Fitting a nanobody to an acidic patch on an acyl carrier protein

A surface crowded with carboxylates poses an awkward chemical problem: covering those groups strips away their water, so a binder generally has to offer hydrogen bonds or positive charge in return. The site here, on the acyl carrier protein of Alienimonas, combines an aspartate-rich loop with helices bearing glutamates and small nonpolar side chains. The binder is a nanobody (VHH), numbered sequentially along its chain. All structures and binding outcomes below are computed, not measured.

Target: MTASQASPDAAHPAPAIRAFVHEQFPLAAQRDLSDDDSLLDSGAVDSLGILDLVGFLESRFEIQIADEDVVGEHFDSVAAMAEFVESKRAGI

Starting nanobody: QVQLQESGGGLVQAGGSLRLSCAASGITSSTNSMAWYRQTPGKQRERIAIIFRNGNTAYVDSVKGRFTISRDDAKNTMYLQMNSLIPEDTAVYYCNLYTYGRRGSEDFWGRGTQVTVSS

Modelled complex:
């Protein structure tokens, strides 16, 4: 019997990122934004909120985020952040 | 609903090549990433290649330069080109689809295809 629920550390980063976004940015939860919806265009996250996201990603996933990586392409949605974290884990 | 079907596995001599395919059906989200995993007996399944929703790819060191992941979005099919195969590549290869959706994200798996590399 393979009762393999993926461990939280082996799981995709998206669930943890979504939970943080909905907790820290009430508008994202209020609007029921999907993982691919823009956090910036929706107004759910502003430039100060990006700093909170950087800190969260670095701490939760034990990665370092360079200044040049702090761009909308990486932080505009839960999906974008999840794939950014995955790329850092894979050494890109 | 979502179904993943791997094909292209089999027996091959060391130094040879195989191309694996993973045909996906029932996908309702266009926003997804796909990956290949492999598993040998007694070990945990490991991700060896991923293609992200933006088209970027990543590989584990043991397959870099030998394996190439690609996808054809029109056919909802992912491929793994495996060149310069060695006996250590012997494993069951699994297709993985990760979708980003309205109510979160979902992880889907194929049934696996055996690749056996003989020396």
């Amino acid at each position: 019997m393979t009762a393999s629920q993926a461990s939280p550390d082996a799981a995709h980063p998206a669930p943890a990122i979504r939970a943080f976004v909905h907790e820290q940015f009430p508008l994202a939860a209020q609007r029921d934004l999907s993982d691919d919806d823009s956090l910036l265009d929706s107004g759910a996250v502003d430039s100060l909120g990006i700093l909170d996201l950087v800190g969260f990603l670095e701490s939760r996933f034990e990665i370092q985020i360079a200044d040049e990586d702090v761009v909308g392409e990486h932080f505009d949605s839960v999906a974008a952040m999840a794939e950014f974290v995955e790329s850092k884990r894979a050494g890109i | 609903q979502v179904q993943l079907q791997e094909s292209g596995g089999g027996l091959v001599q060391a130094g040879g090549s195989l191309r694996l395919s993973c045909a996906a059906s029932g996908i309702t989200s266009s926003t997804n990433s796909m990956a290949w995993y492999r598993q040998t007996p007694g070990k945990q399944r490991e991700r060896i290649a991923i293609i992200f929703r933006n088209g970027n790819t990543a590989y584990v060191d043991s397959v870099k330069g030998r394996f190439t992941i690609s996808r054809d979005d029109a056919k909802n099919t992912m491929y793994l080109q495996m060149n310069s195969l060695i006996p250590e590549d012997t494993a069951v290869y699994y297709c993985n689809l990760y979708t980003y959706g309205r109510r979160g994200s979902e992880d889907f798996w194929g049934r696996g295809t055996q690749v056996t590399v003989s020396s």

At the start, the binder's CDR2 lies along the target helix carrying E83, E86 and S87. Binder R53 forms a salt bridge with target E83, and framework R47 forms one with E86. In CDR3, Y98 and Y100 both meet target H12. All mutations are in the binder.

F52L/R103G likely favors complex formation, according to the prediction. In CDR2, F52 rests against target E83, E86 and S87, whereas leucine keeps only E86 and S87. In CDR3, R103 just grazes target D32, and glycine makes no lasting contact. The binder shifts: its S33 gains a hydrogen bond to E83, R53 pairs with D36 and leaves A79, Y100 reaches A82, and T31 lets go of D36. The smaller residues may permit this reseating, though neither can be credited alone. This becomes the best design so far.

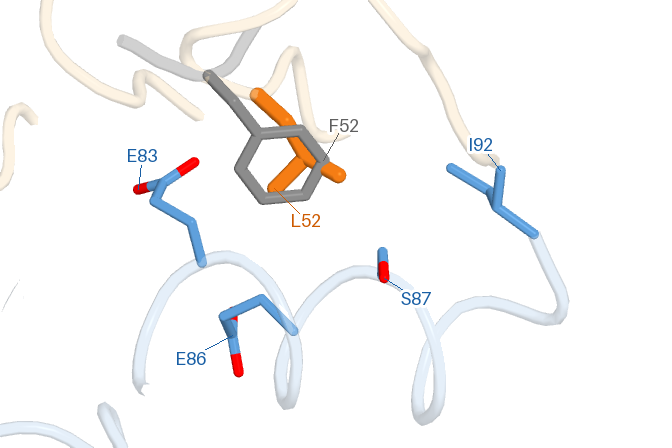
F52L near target E83, E86, S87 and I92, with the old side chain in gray, the new one in orange and target residues in blue. Dashes in these pictures mark polar contacts in a single prediction; a bond that most other predictions lack is treated as absent in the text.

The binder with L52F/Y98M is predicted to underperform the best design so far by a wide margin. Leucine's contacts with target E86 and S87, and tyrosine's with H12 and A14, give way to a complex that cannot be modelled reliably. Since the starting design accommodates F52, suspicion falls on the flexible methionine, but the pair does not separate the two.

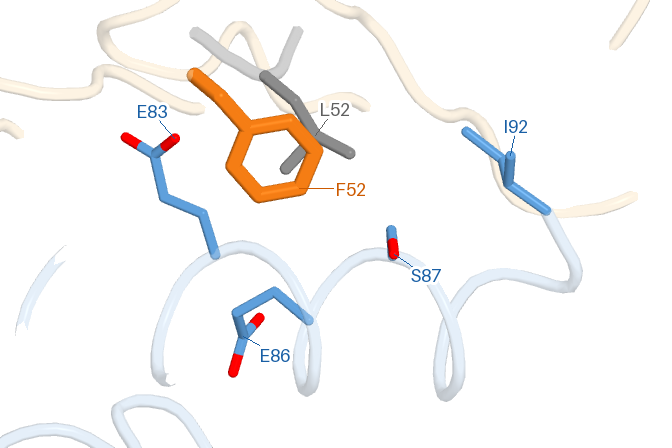
L52F beside target E83, E86, S87 and I92.

Y98L/G101S makes the binder much worse at binding in the model. No dependable arrangement emerges. Leucine removes the flat ring lying against target H12 and A14, while serine restricts a CDR3 glycine that skims S34 and D35. Either could be responsible.

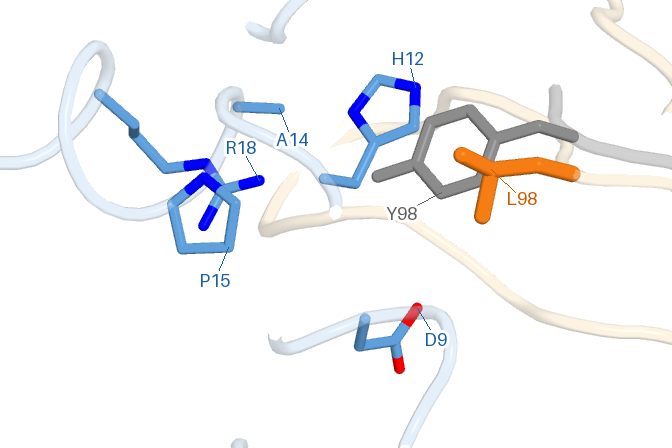
Y98L with target D9, H12, A14, P15 and R18.

With Y98W, recognition of the target is expected to continue about unaltered. Tryptophan keeps the contacts with target H12 and A14 and extends to P15. A larger aromatic evidently fits, but the added contact brings no clear gain, and tyrosine stays.

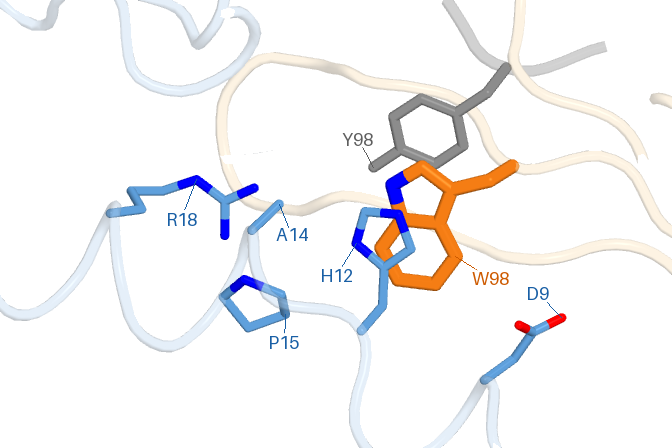
Y98W with target D9, H12, A14, P15 and R18.

The I50V variant is predicted to bind far less tightly than the best design so far. I50 in CDR2 only brushes target E86, yet removing a methyl group leaves the binder's placement uncertain. The contacts do not explain this, though isoleucine may support neighboring binder residues.

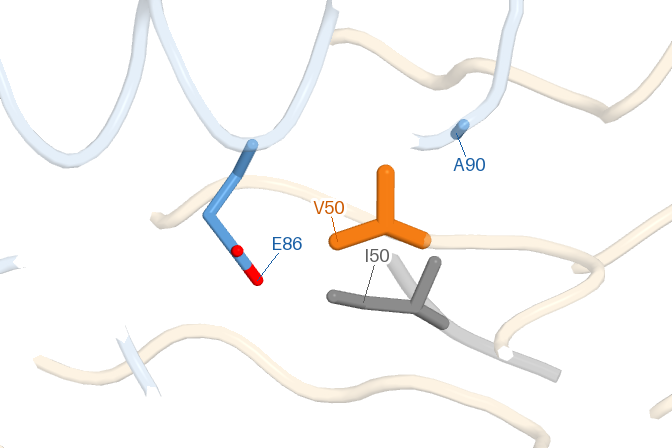
I50V near target E86 and A90.

The L52T variant looks like a much worse binder in the prediction. Leucine lies against target E86 and S87, and with threonine no convincing complex forms. Both leucine and phenylalanine can reach this helix, so threonine is plausibly too short or too polar.

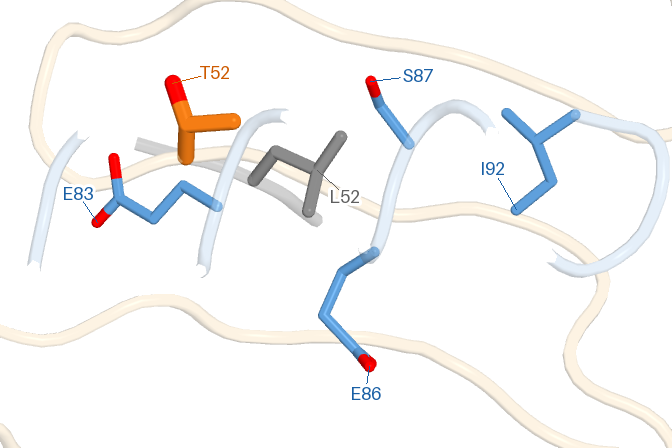
L52T beside target E83, E86, S87 and I92.

Y100F/E106I is predicted to disfavor complex formation strongly. Binder Y100 hydrogen-bonds to target H12 and E83 and nestles among those residues, D35, A79 and A82, while E106, also in CDR3, has no regular partner. The variant has no trustworthy docking. Losing the tyrosine hydroxyl is the likelier cause, although it is not isolated here.

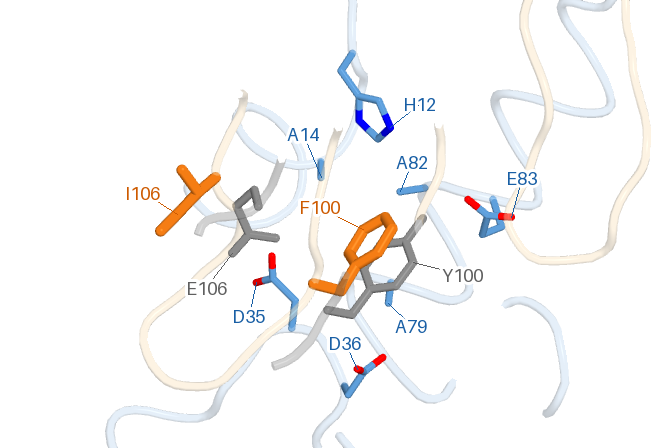
Y100F/E106I with target H12, A14, D35, D36, A79, A82 and E83.

The binder with Y98V falls short of the best design so far in predicted binding. The model no longer places it with confidence. Short, branched valine presumably cannot cover target H12 and A14 as tyrosine and tryptophan do.

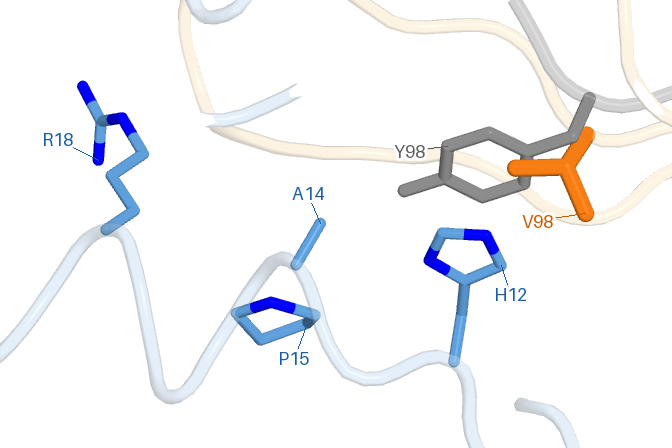
Y98V near target H12, A14, P15 and R18.

Y100E makes modelled binding far worse. The ring and hydroxyl both go, and the complex becomes unresolved. A carboxylate would also sit near target D35 and E83, so repulsion may compound the loss of packing.

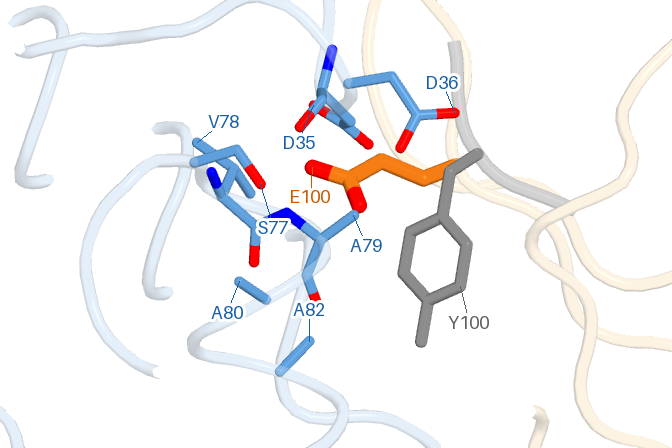
Y100E, laid onto the earlier design's pose, near target D35, D36, A79 and A82.

Should S33A be made, recognition is expected to deteriorate sharply. S33 in CDR1 hydrogen-bonds to target E83, and with alanine the binder finds no reliable position. Alanine probably gives up that bond without supplying anything in its place.

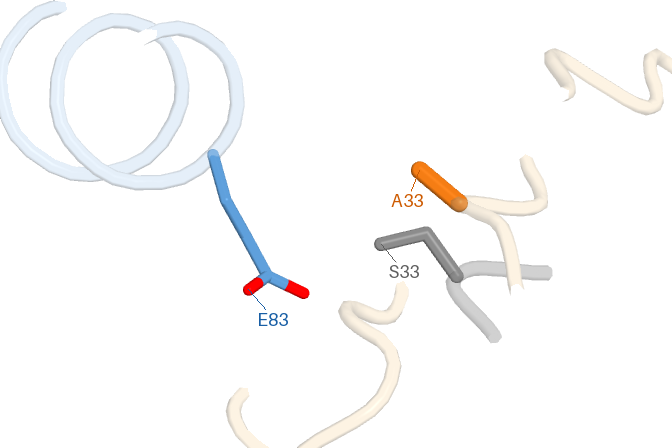
S33A beside target E83.

The E106P variant is computed to bind less tightly than the best design so far. Neither residue holds a steady contact with the target. Elsewhere, the binder's G101 and G104 backbones gain hydrogen bonds to target D35 and R18, respectively, while Y100 loses its bond to H12. Proline seems to reshape CDR3, but these exchanges do not clearly account for the decline.

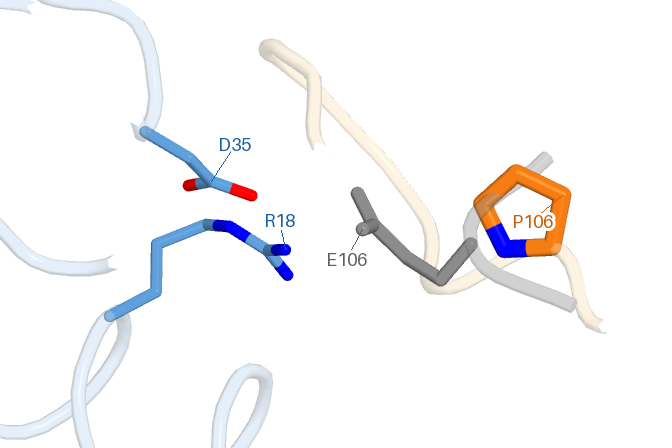
E106P with target R18 and D35.

The S33P variant looks like a far better binder in the model. Proline trades the hydrogen bond to target E83 for packing against that residue, and the binder shifts. Its G101 backbone now hydrogen-bonds to target D35, including a main-chain pairing, while Y100 loses its bond to H12. Similar CDR3 changes accompany E106P, so they are unlikely to be the whole explanation. Proline's ring may provide a fit and rigidity that alanine lacks. S33P is carried forward.

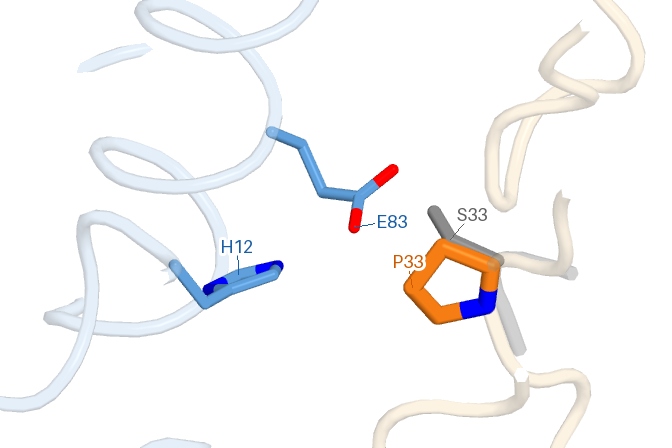
S33P with target H12 and E83.

Y100K likely disfavors complex formation, and the predicted drop is large. Tyrosine now contacts target H12, A14, D35, A79, A82 and E83, still hydrogen-bonding to E83. Lysine yields no credible complex despite the nearby acids, suggesting that positive charge cannot replace the ring's shape.

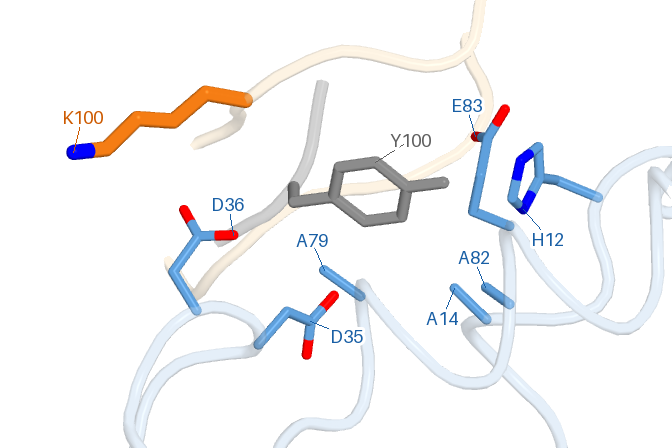
Y100K among target H12, A14, D35, D36, A79, A82 and E83.

The binder with Y98W, now alongside P33, is predicted to outbind the best design so far by a large margin. As before, tryptophan retains target H12 and A14 and adds P15, so the contacts alone do not explain the different result. The shift caused by S33P may let the broad indole sit more snugly. This is the new best design so far.

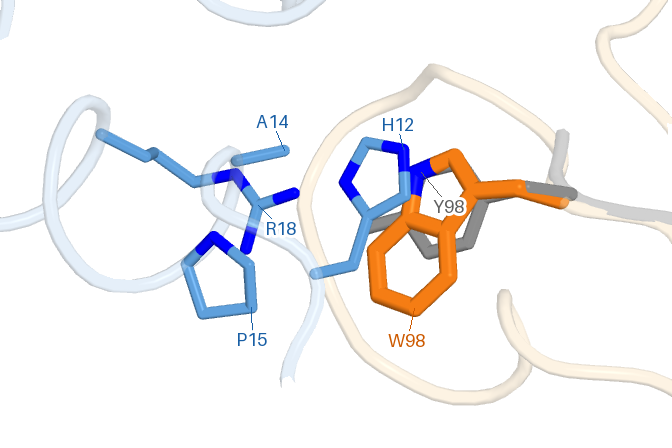
Y98W against target H12, A14, P15 and R18.

Y100F on its own makes predicted binding much worse. The ring remains, but the hydroxyl that bonds to target E83 is gone, and the binder's position becomes doubtful. This isolates the hydroxyl, which probably compensates the carboxylate for being covered.

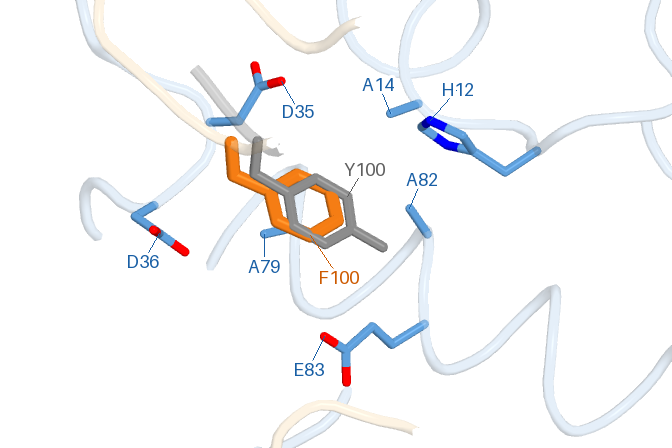
Y100F among target H12, A14, D35, D36, A79, A82 and E83.

With P33G/A58S, recognition is expected to fall off steeply. Glycine removes the rigid ring against target E83, and serine puts a hydroxyl where A58 of CDR2 meets nonpolar A90 and I92. The model settles on no dependable complex, and either mutation could be the cause.

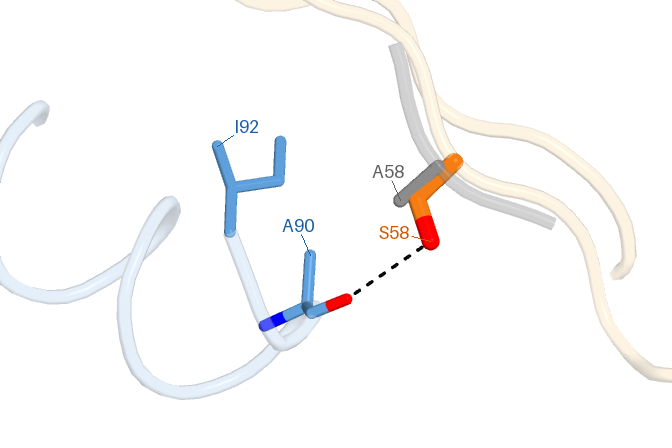
A58S beside target A90 and I92.

The G103S variant is modelled as binding far less tightly than the best design so far. Glycine makes only glancing contact with target R18, and serine has no persistent partner. That hardly explains such a loss, though CDR3 may need a backbone shape that glycine adopts more easily.

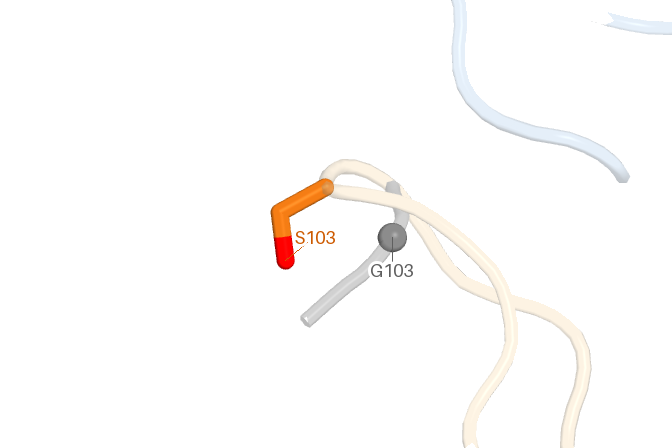
G103S, with the old binder laid onto the new pose and no target residue close enough to draw.

The Y100N variant looks like a much weaker binder in the prediction. No reliable complex replaces the one built around tyrosine. Asparagine can donate hydrogen bonds, but it probably lacks the reach and surface to bond to target E83 while also covering H12 and the nearby alanines.

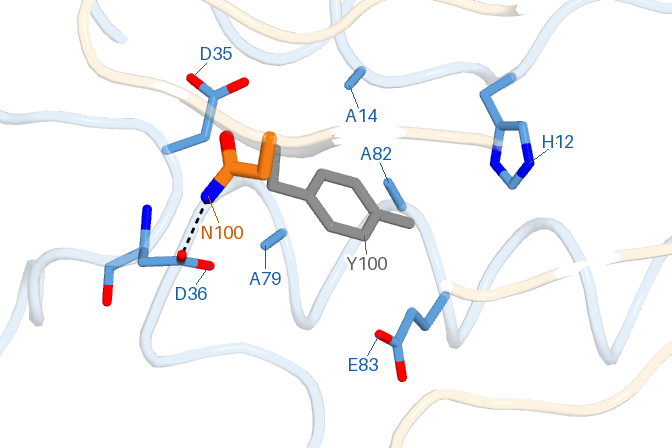
Y100N among target H12, A14, D35, D36, A79, A82 and E83.

The best design overall carries S33P/F52L/Y98W/R103G. Its interface is modelled with confidence, and it is predicted to bind far better than the start.

Final nanobody: QVQLQESGGGLVQAGGSLRLSCAASGITSSTNPMAWYRQTPGKQRERIAIILRNGNTAYVDSVKGRFTISRDDAKNTMYLQMNSLIPEDTAVYYCNLWTYGRGGSEDFWGRGTQVTVSS

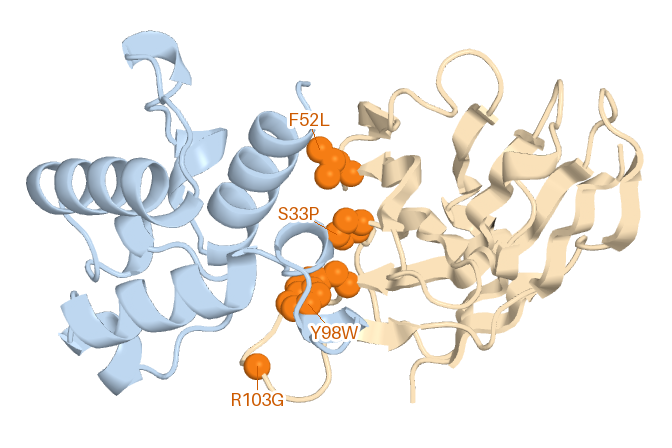
The final complex, with the target in pale blue, the binder in pale orange and side chains that differ from the start as orange spheres.

For this target, the predictions favor a central tyrosine at binder position 100, its ring among target H12, A14, D35, A79 and A82 and its hydroxyl bonded to E83. They favor an aromatic at 98, ideally tryptophan over H12, A14 and P15, together with proline at 33 against E83. They also favor keeping I50, L52 beside target S87, A58 against A90 and I92, and glycines at 101 and 103, although A58 and G101 are only tested in paired mutations.

Around that core, binder R47, R53 and R102 pair with target E86, D36 and D32, respectively, and binder E106 pairs with R18 despite lying near D35. These salt bridges are features of the final model rather than individually tested requirements. The predictions argue against replacing Y100 with phenylalanine or a charged or short polar residue, against aliphatic side chains at 98, and against trimming positions 33, 50 or 52. They also suggest caution with residues that hardly meet the target, since small changes there can be costly.